User: The target is [Ribosomal protein bS18]-alanine N-acetyltransferase from Enterococcus.

Target sequence: MKITSKHFFETTALATELHQVAENSYTYGSPWTVDQFIADIRNEQSEYLILEKAHIAGFLGYHQFLDEMEIFNLVVHTDEKHQGLGATLLKELFRVAEEDQMSQILLEVRVSNFSAQNLYLSHGFEIIARRKNYYQAPVEDALIMIKKVRPTLVK

Starting minibinder: MIREFKIDDIVWFKYDDEKNAVALYYKLGEYLLPAFLVDLDTDKILLQSSKMLRDKIMKEIKEKLPEYLKKAKEIIKENQ

Computed backbone of the complex, before any changes:
């Protein structure tokens, strides 16, 4: 079991596999199409933590916004759930955030996704806002969550 | 080096002098919520936060983006 980056994969092949993992794992299917994954993988501000066993078992995608990270996906393959892999990916993100001297990590999550909310709350995220009708298909509110890592400092 | 600056009570920015990039933020209480990351060499938007701000707020900041960038460049110059 290892965590790697997007840079060890061919872009289209990676996008296809990430889409399949998300499609099978989210209650309402993948939030992004394969083409949207391709476009994001090519974005220089986008990074991926990819957890591999025999196959991709999960991934965490984030955007780096100077010294801040915005998580846009944290996905564990349906067959790999209940093994703490979500926490494993988050802990790796925290290690990267600390190494890169990030100030905070932000995300949003469906109000109905209690499993993800509990994972984030138990790892130092706090709820700072609720966005009405943020998600579509189906329409649902989002909770905006933040983890403070360190204040912005001169390196 | 990343430094944080205030444009006004609502809009703040951080500046990365190694990348010559500005991140614009909306101030919500004690939090800075990201809006846009902009390359100051080209004035191109490198990243738009897709999830943190309401569409109306993002539209308003984007419409005033040239003004905010001008102010940011002035503040950066004054603090060199």
């Amino acid at each position: 079991m290892k965590i790697t980056s997007k840079h060890f994969f061919e872009t289209t092949a990676l996008a296809t596999e990430l889409h399949q993992v998300a499609e099978n794992s989210y209650t309402y299917g993948s939030p992004w199409t394969v083409d949207q994954f391709i476009a994001d993988i090519r974005n220089e501000q986008s990074e991926y933590l990819i957890l591999e066993k025999a196959h991709i078992a999960g991934f965490l995608g984030y955007h780096q916004f100077l010294d801040e990270m915005e998580i846009f996906n944290l996905v564990v393959h349906t067959d790999e759930k209940h093994q703490g892999l979500g926490a494993t990916l988050l802990k790796e993100l925290f290690r990267v955030a600390e190494e890169d001297q990030m100030s905070q990590i932000l995300l949003e999550v469906r109000v109905s996704n209690f499993s993800a909310q509990n994972l984030y709350l138990s790892h130092g995220f706090e709820i700072i806002a609720r966005r009405k009708n943020y998600y579509q298909a189906p329409v649902e509110d989002a909770l905006i969550m933040i983890k403070k890592v360190r204040p912005t400092l001169v390196k | 080096m990343i430094r944080e600056f205030k444009i006004d009570d609502i809009v703040w920015f951080k500046y990365d002098d190694e990348k010559n990039a500005v991140a614009l933020y909306y101030k919500l209480g004690e939090y800075l919520l990201p809006a846009f990351l902009v390359d100051l060499d080209t004035d191109k938007i490198l990243l738009q936060s897709s999830k943190m701000l309401r569409d109306k707020i993002m539209k308003e900041i984007k419409e005033k983006l040239p003004e905010y960038l001008k102010k940011a460049k002035e503040i950066i110059k004054e603090n060199q």

Reply: All structures and outcomes here come from computation, not from experiment.

User: What do I2→L and L47→W do to the binder?

Reply: They give a predicted loss. Tryptophan keeps the leucine's contacts with target Q45, H63 and F65, adding a hydrogen bond to H63 and packing against E70. Binder L2 still touches target L66 and D67. However, binder P34 and S49 lose target E70, so the large ring may crowd its neighbours.

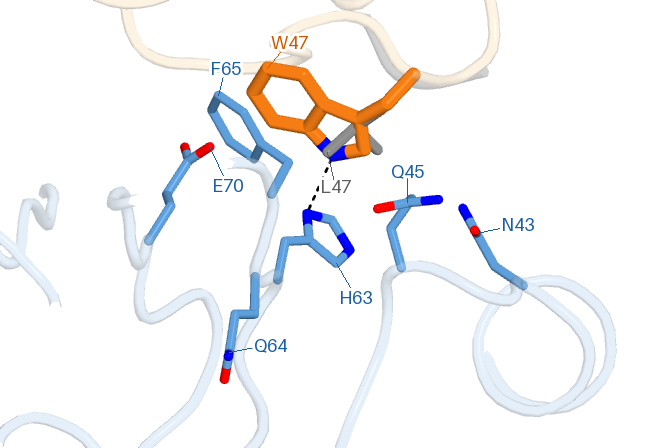
L47→W near target Q45, H63, F65 and E70, with the old side chain gray, the new one orange and target residues blue. In every panel, a dashed line is a polar contact in that particular model; the text follows the consensus of the predictions, so the two can differ.

User: What about L24→R with L37→A?

Reply: The predicted loss is large, and the complex cannot be modelled reliably. Binder L24 only grazes target F65, whereas L37 rests against Q45, F65 and L66. Shrinking L37 plausibly strips away hydrophobic packing, though the arginine could also be responsible.

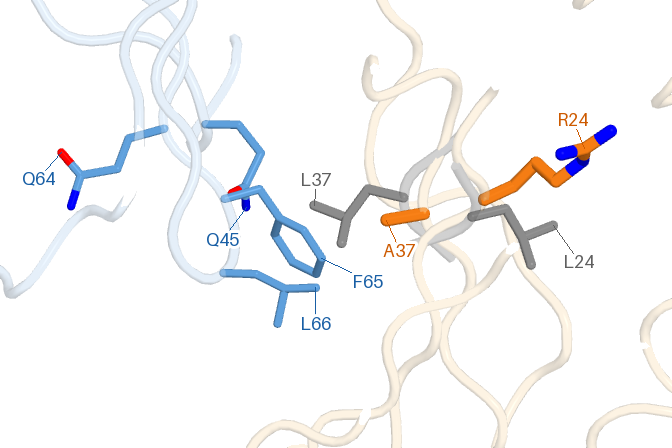
L37→A and L24→R beside target Q45, F65 and L66.

User: And Y25→R, L37→K and S49→E?

Reply: This variant is predicted to bind worse. Binder R25 forms a salt bridge with target E68 but gives up the tyrosine's contact with F65. Lysine at 37 keeps only F65 of the leucine's partners. Glutamate at 49 loses the serine's hydrogen bond to target E70, perhaps through charge repulsion.

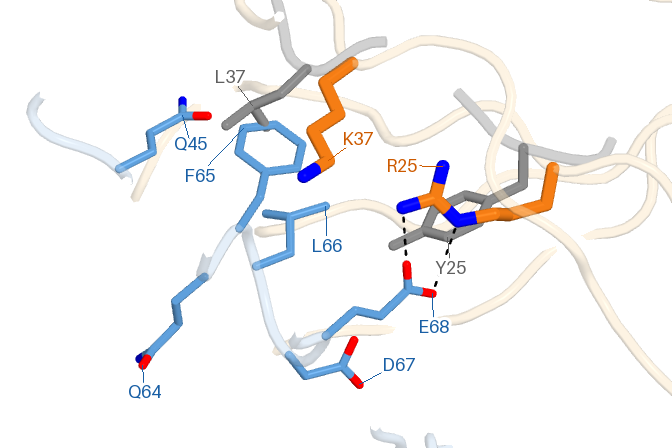
L37→K and Y25→R with target Q45, F65, L66 and E68.

User: How does A23→F fare alone?

Reply: The predicted effect is negative. The alanine, in the binder's third strand, fits against target F65 and L66. Phenylalanine touches L66 and E68 instead, while binder P34 loses target F65 and E70. The ring seems too bulky for this spot.

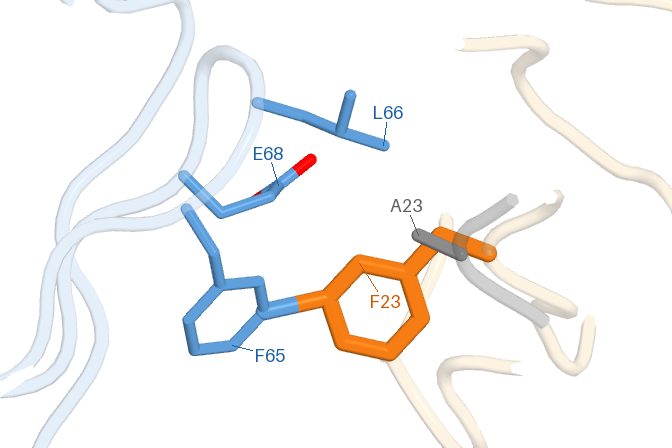
A23→F next to target F65, L66 and E68.

User: What happens with Y31→R and K51→R?

Reply: There is a predicted gain, and this becomes the template. In a binder loop, R51 trades the lysine's hydrogen bonds to target F72 and Y134 for salt bridges with E70 and E108, an acidic pair suited to arginine's broad charged group. Binder R31 turns a hydrogen bond with target E126 into a salt bridge, but loses I146 and sits near the like-charged K148. The mutations' shares cannot be separated here.

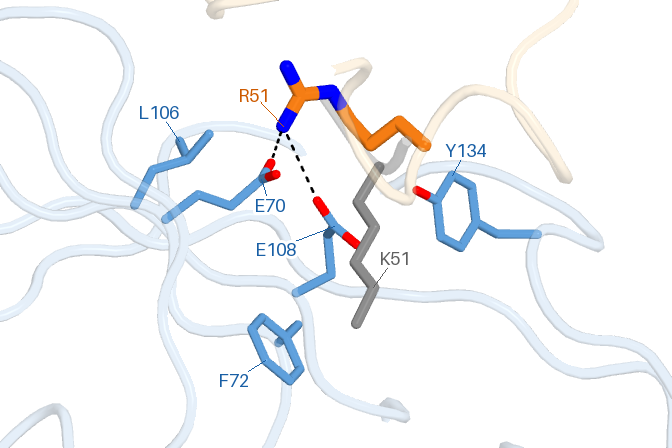
K51→R among target E70, F72, E108 and Y134.

User: On that template, what about R31→K, L46→I and D55→S?

Reply: The predicted effect is strongly negative. Binder K31 loses the salt bridge to target E126 while staying near K148, and serine cannot keep the one between binder D55 and target R131. Binder I46 retains the backbone hydrogen bond to target N43. The broken charge pairs are a plausible cause.

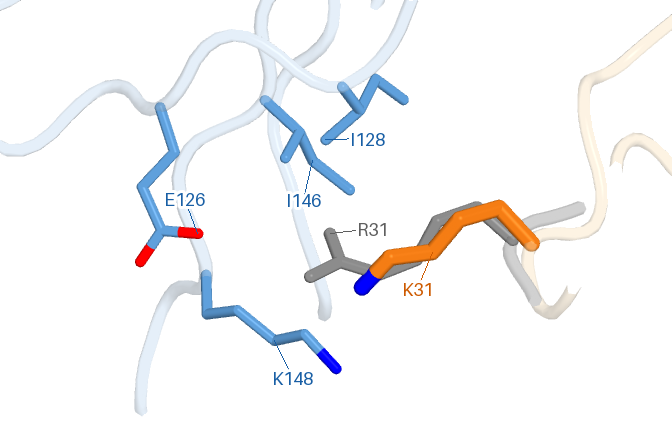
R31→K with target E126, I128, I146 and K148.

User: And L47→D, Q48→P and S49→N?

Reply: They bring a large predicted loss. Aspartate gives up the leucine's packing on target Q45, H63 and F65, and asparagine drops the serine's bond to E70. Proline touches target H63 but may distort the binder's fifth strand. Binder R51 also loses target E108.

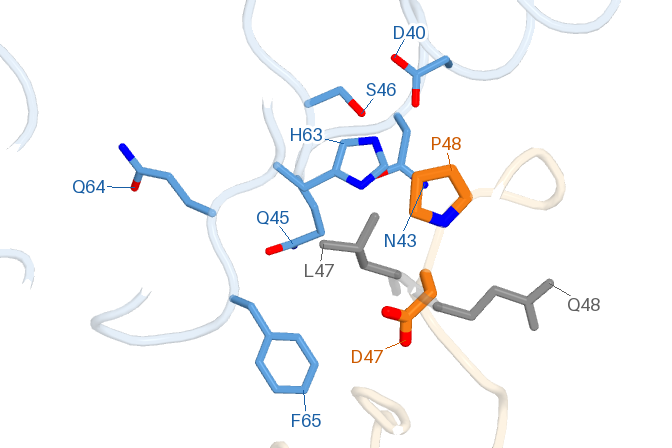
L47→D and Q48→P near target N43, Q45, H63 and F65.

User: What does V22→I do?

Reply: The prediction is essentially unchanged, and the template stays. Neither side chain at this third-strand position makes lasting contact with the target.

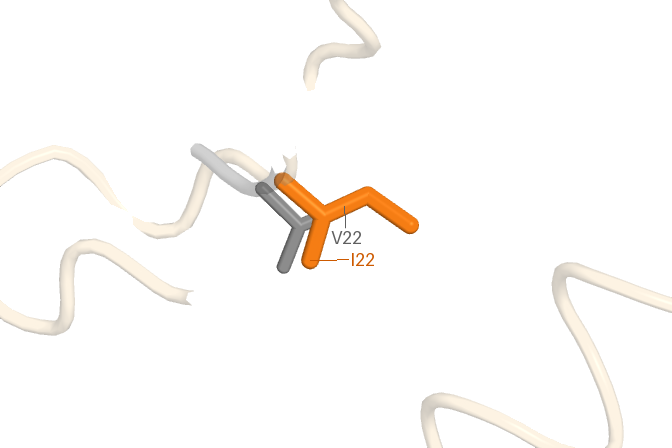
V22→I, with no target residue close enough to be drawn.

User: How about L46→Y?

Reply: It is predicted to bind much worse, with no dependable placement on the target. Binder L46 holds target N43 through its backbone, so the contacts do not explain why its side chain matters so much.

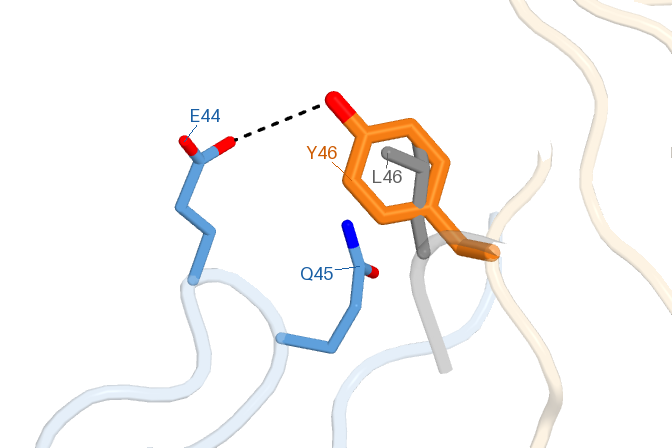
L46→Y beside target E44 and Q45.

User: What comes of A23→I, Y26→R and L46→I?

Reply: A large predicted loss follows, and the binder shifts. Its I23 still touches target L66, but I46 loses the backbone bond to N43, and R26 finds no stable partner where tyrosine brushed R131. Binder K14 loses its salt bridges with target D67 and E68. No single mutation can be blamed.

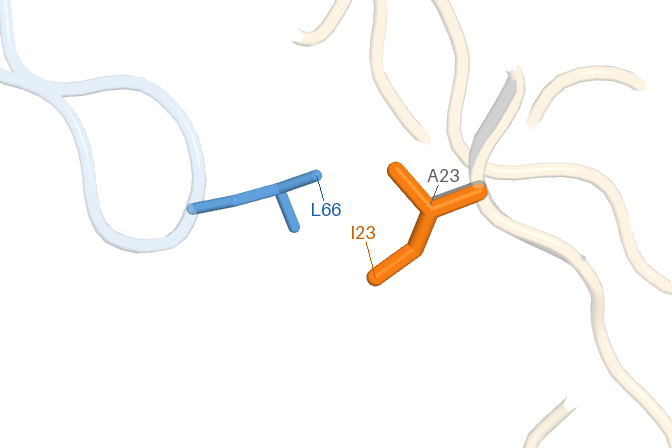
A23→I near target L66, with the old binder overlaid on the new pose.

User: And L46→M alone?

Reply: The predicted effect is strongly negative. Methionine packs against target Q45, but the backbone bond to N43 disappears, along with contacts from binder L28, L33 and R51 to target A129, L106 and Y134. Such distant changes suggest that leucine helps seat the binder.

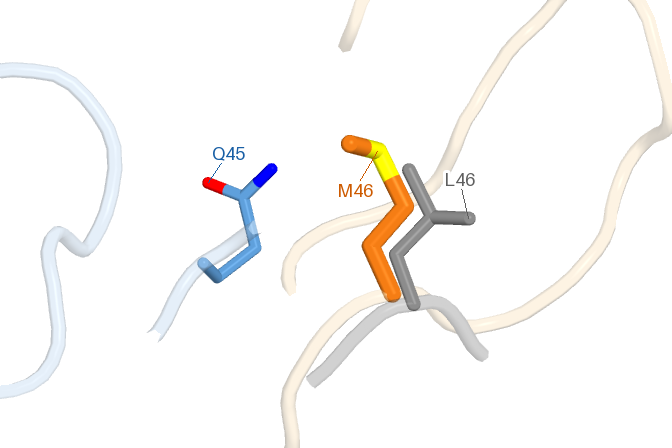
L46→M next to target Q45.

User: What about D16→Q with L37→G?

Reply: The pair is predicted to bind much worse, in a shifted position. Glutamine only brushes target L66, which the aspartate packed against. Glycine gives up the leucine's contacts with target Q45 and L66, and its flexibility may loosen the binder's fourth strand.

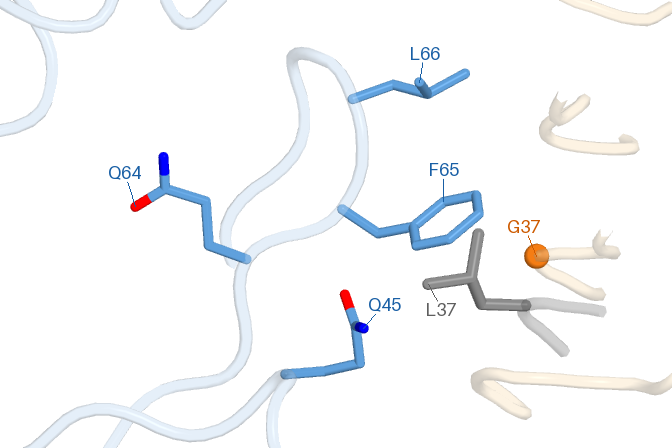
L37→G with target Q45, F65 and L66.

User: And K14→Y, S49→H and D55→W?

Reply: The predicted loss is large, and no trustworthy complex emerges. In the template, binder K14 pairs with target D67 and E68, S49 with E70, and D55 with R131. Aromatic rings probably substitute poorly for these polar links.

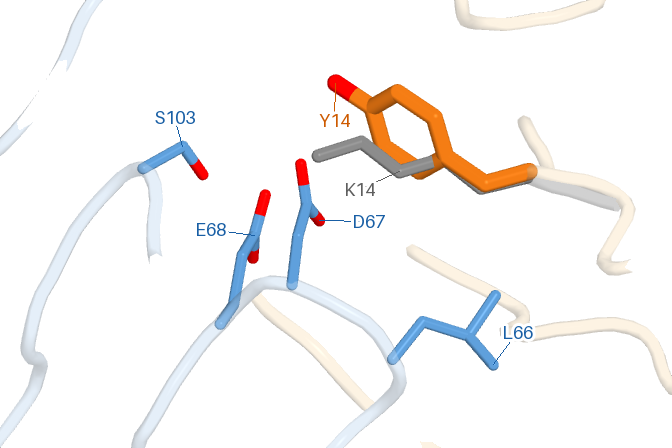
K14→Y near target L66, D67, E68 and S103, with the variant overlaid on the template's pose.

User: What does L47→V do?

Reply: It gives a predicted gain and becomes the template. Valine keeps the leucine's partners, target Q45, H63 and F65, while binder L33 loses target L106. The contacts do not explain the gain, but a compact, beta-branched side chain may suit this strand.

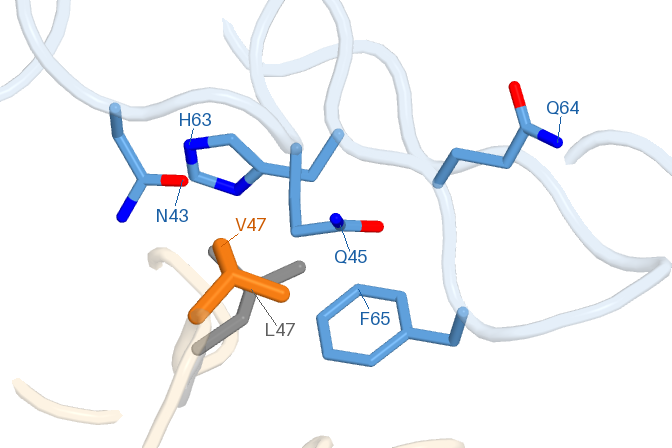
L47→V against target Q45, H63 and F65.

User: How do L46→Y and D55→L fare there?

Reply: They are predicted to bind much worse. Tyrosine exchanges the backbone bond to target N43 for a hydrogen bond to E44 and packing on Q45, while neighbouring binder V47 loses Q45, H63 and F65. Binder L55 touches target Y134 but forfeits the salt bridge with R131.

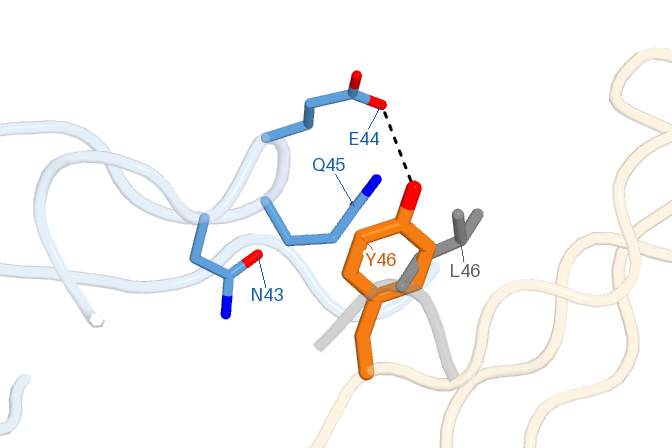
L46→Y with target N43, E44 and Q45.

User: What about Y25→L, Y26→R and R31→Y?

Reply: The predicted gain is large, making this the template. Binder Y31, the starting residue restored, hydrogen-bonds to target E126 and covers I128 and I146, where arginine was packing only on I128. A ring with a hydroxyl plausibly suits this greasy patch with an acidic edge. Binder L32 regains its backbone bond to target Q104, and K14 its bond to S103. Binder L25 has less contact with target E68 than tyrosine did, and R26 lies near the like-charged R131, so neither obviously helps, though none of the mutations is tested alone.

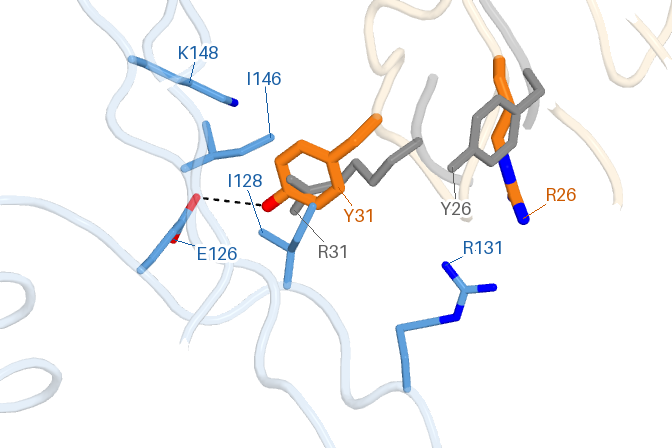
R31→Y and Y26→R with target E126, I128, R131 and I146.

User: And K14→S?

Reply: The predicted effect is negative. From the binder's second strand, lysine forms salt bridges with target D67 and E68 and hydrogen bonds with S103 and T152. Serine merely grazes target L66, apparently lacking the reach and charge for this site.

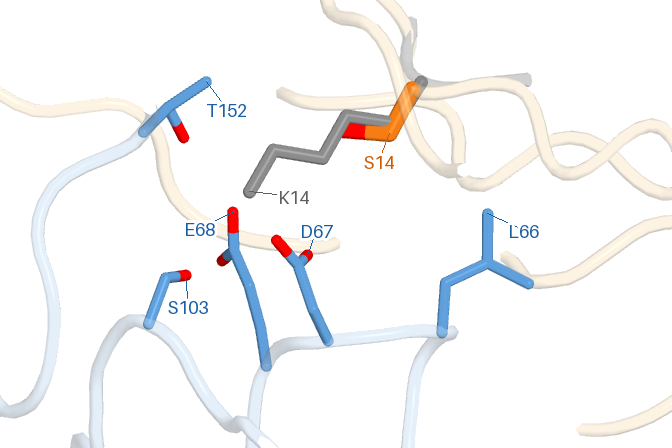
K14→S among target L66, D67, E68, S103 and T152.

User: Which design comes out best overall?

Reply: The template carrying Y25→L, Y26→R, L47→V and K51→R is predicted to bind far better than the start, with a confidently modelled interface.

Its sequence: MIREFKIDDIVWFKYDDEKNAVALLRKLGEYLLPAFLVDLDTDKILVQSSRMLRDKIMKEIKEKLPEYLKKAKEIIKENQ

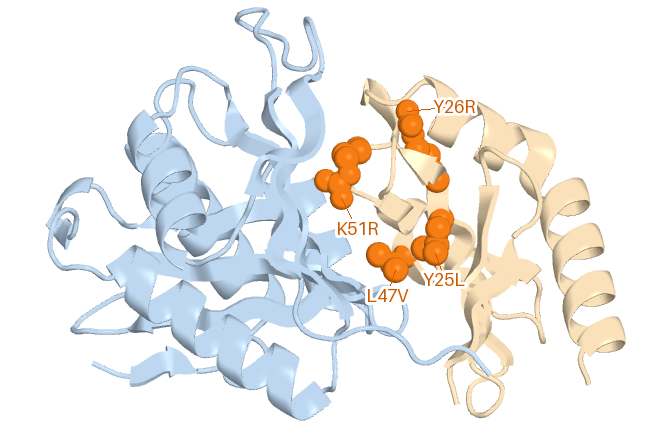
The final complex, with the target pale blue, the binder pale orange and side chains that differ from the start as orange spheres.

User: What does this target want from a binder?

Reply: The predictions favor a hydrophobic centre around target F65 and L66, with a small residue at binder position 23, proline retained at 34, leucine at 37 and valine at 47. They also favor keeping binder L46, since every variant replacing it fares much worse.

Around that centre, they favor matched polar partners: binder K14 for target D67 and E68, S49 for E70, R51 for E70 and E108, and D55 for R131. Binder Y31 appears to suit target E126, I128 and I146. Apart from K14, these preferences rest on combined mutations.

The predictions argue against bulky rings at binder positions 23 and 47, tiny or charged residues at 37, aspartate at 47, and giving up the charge at 14 or 55.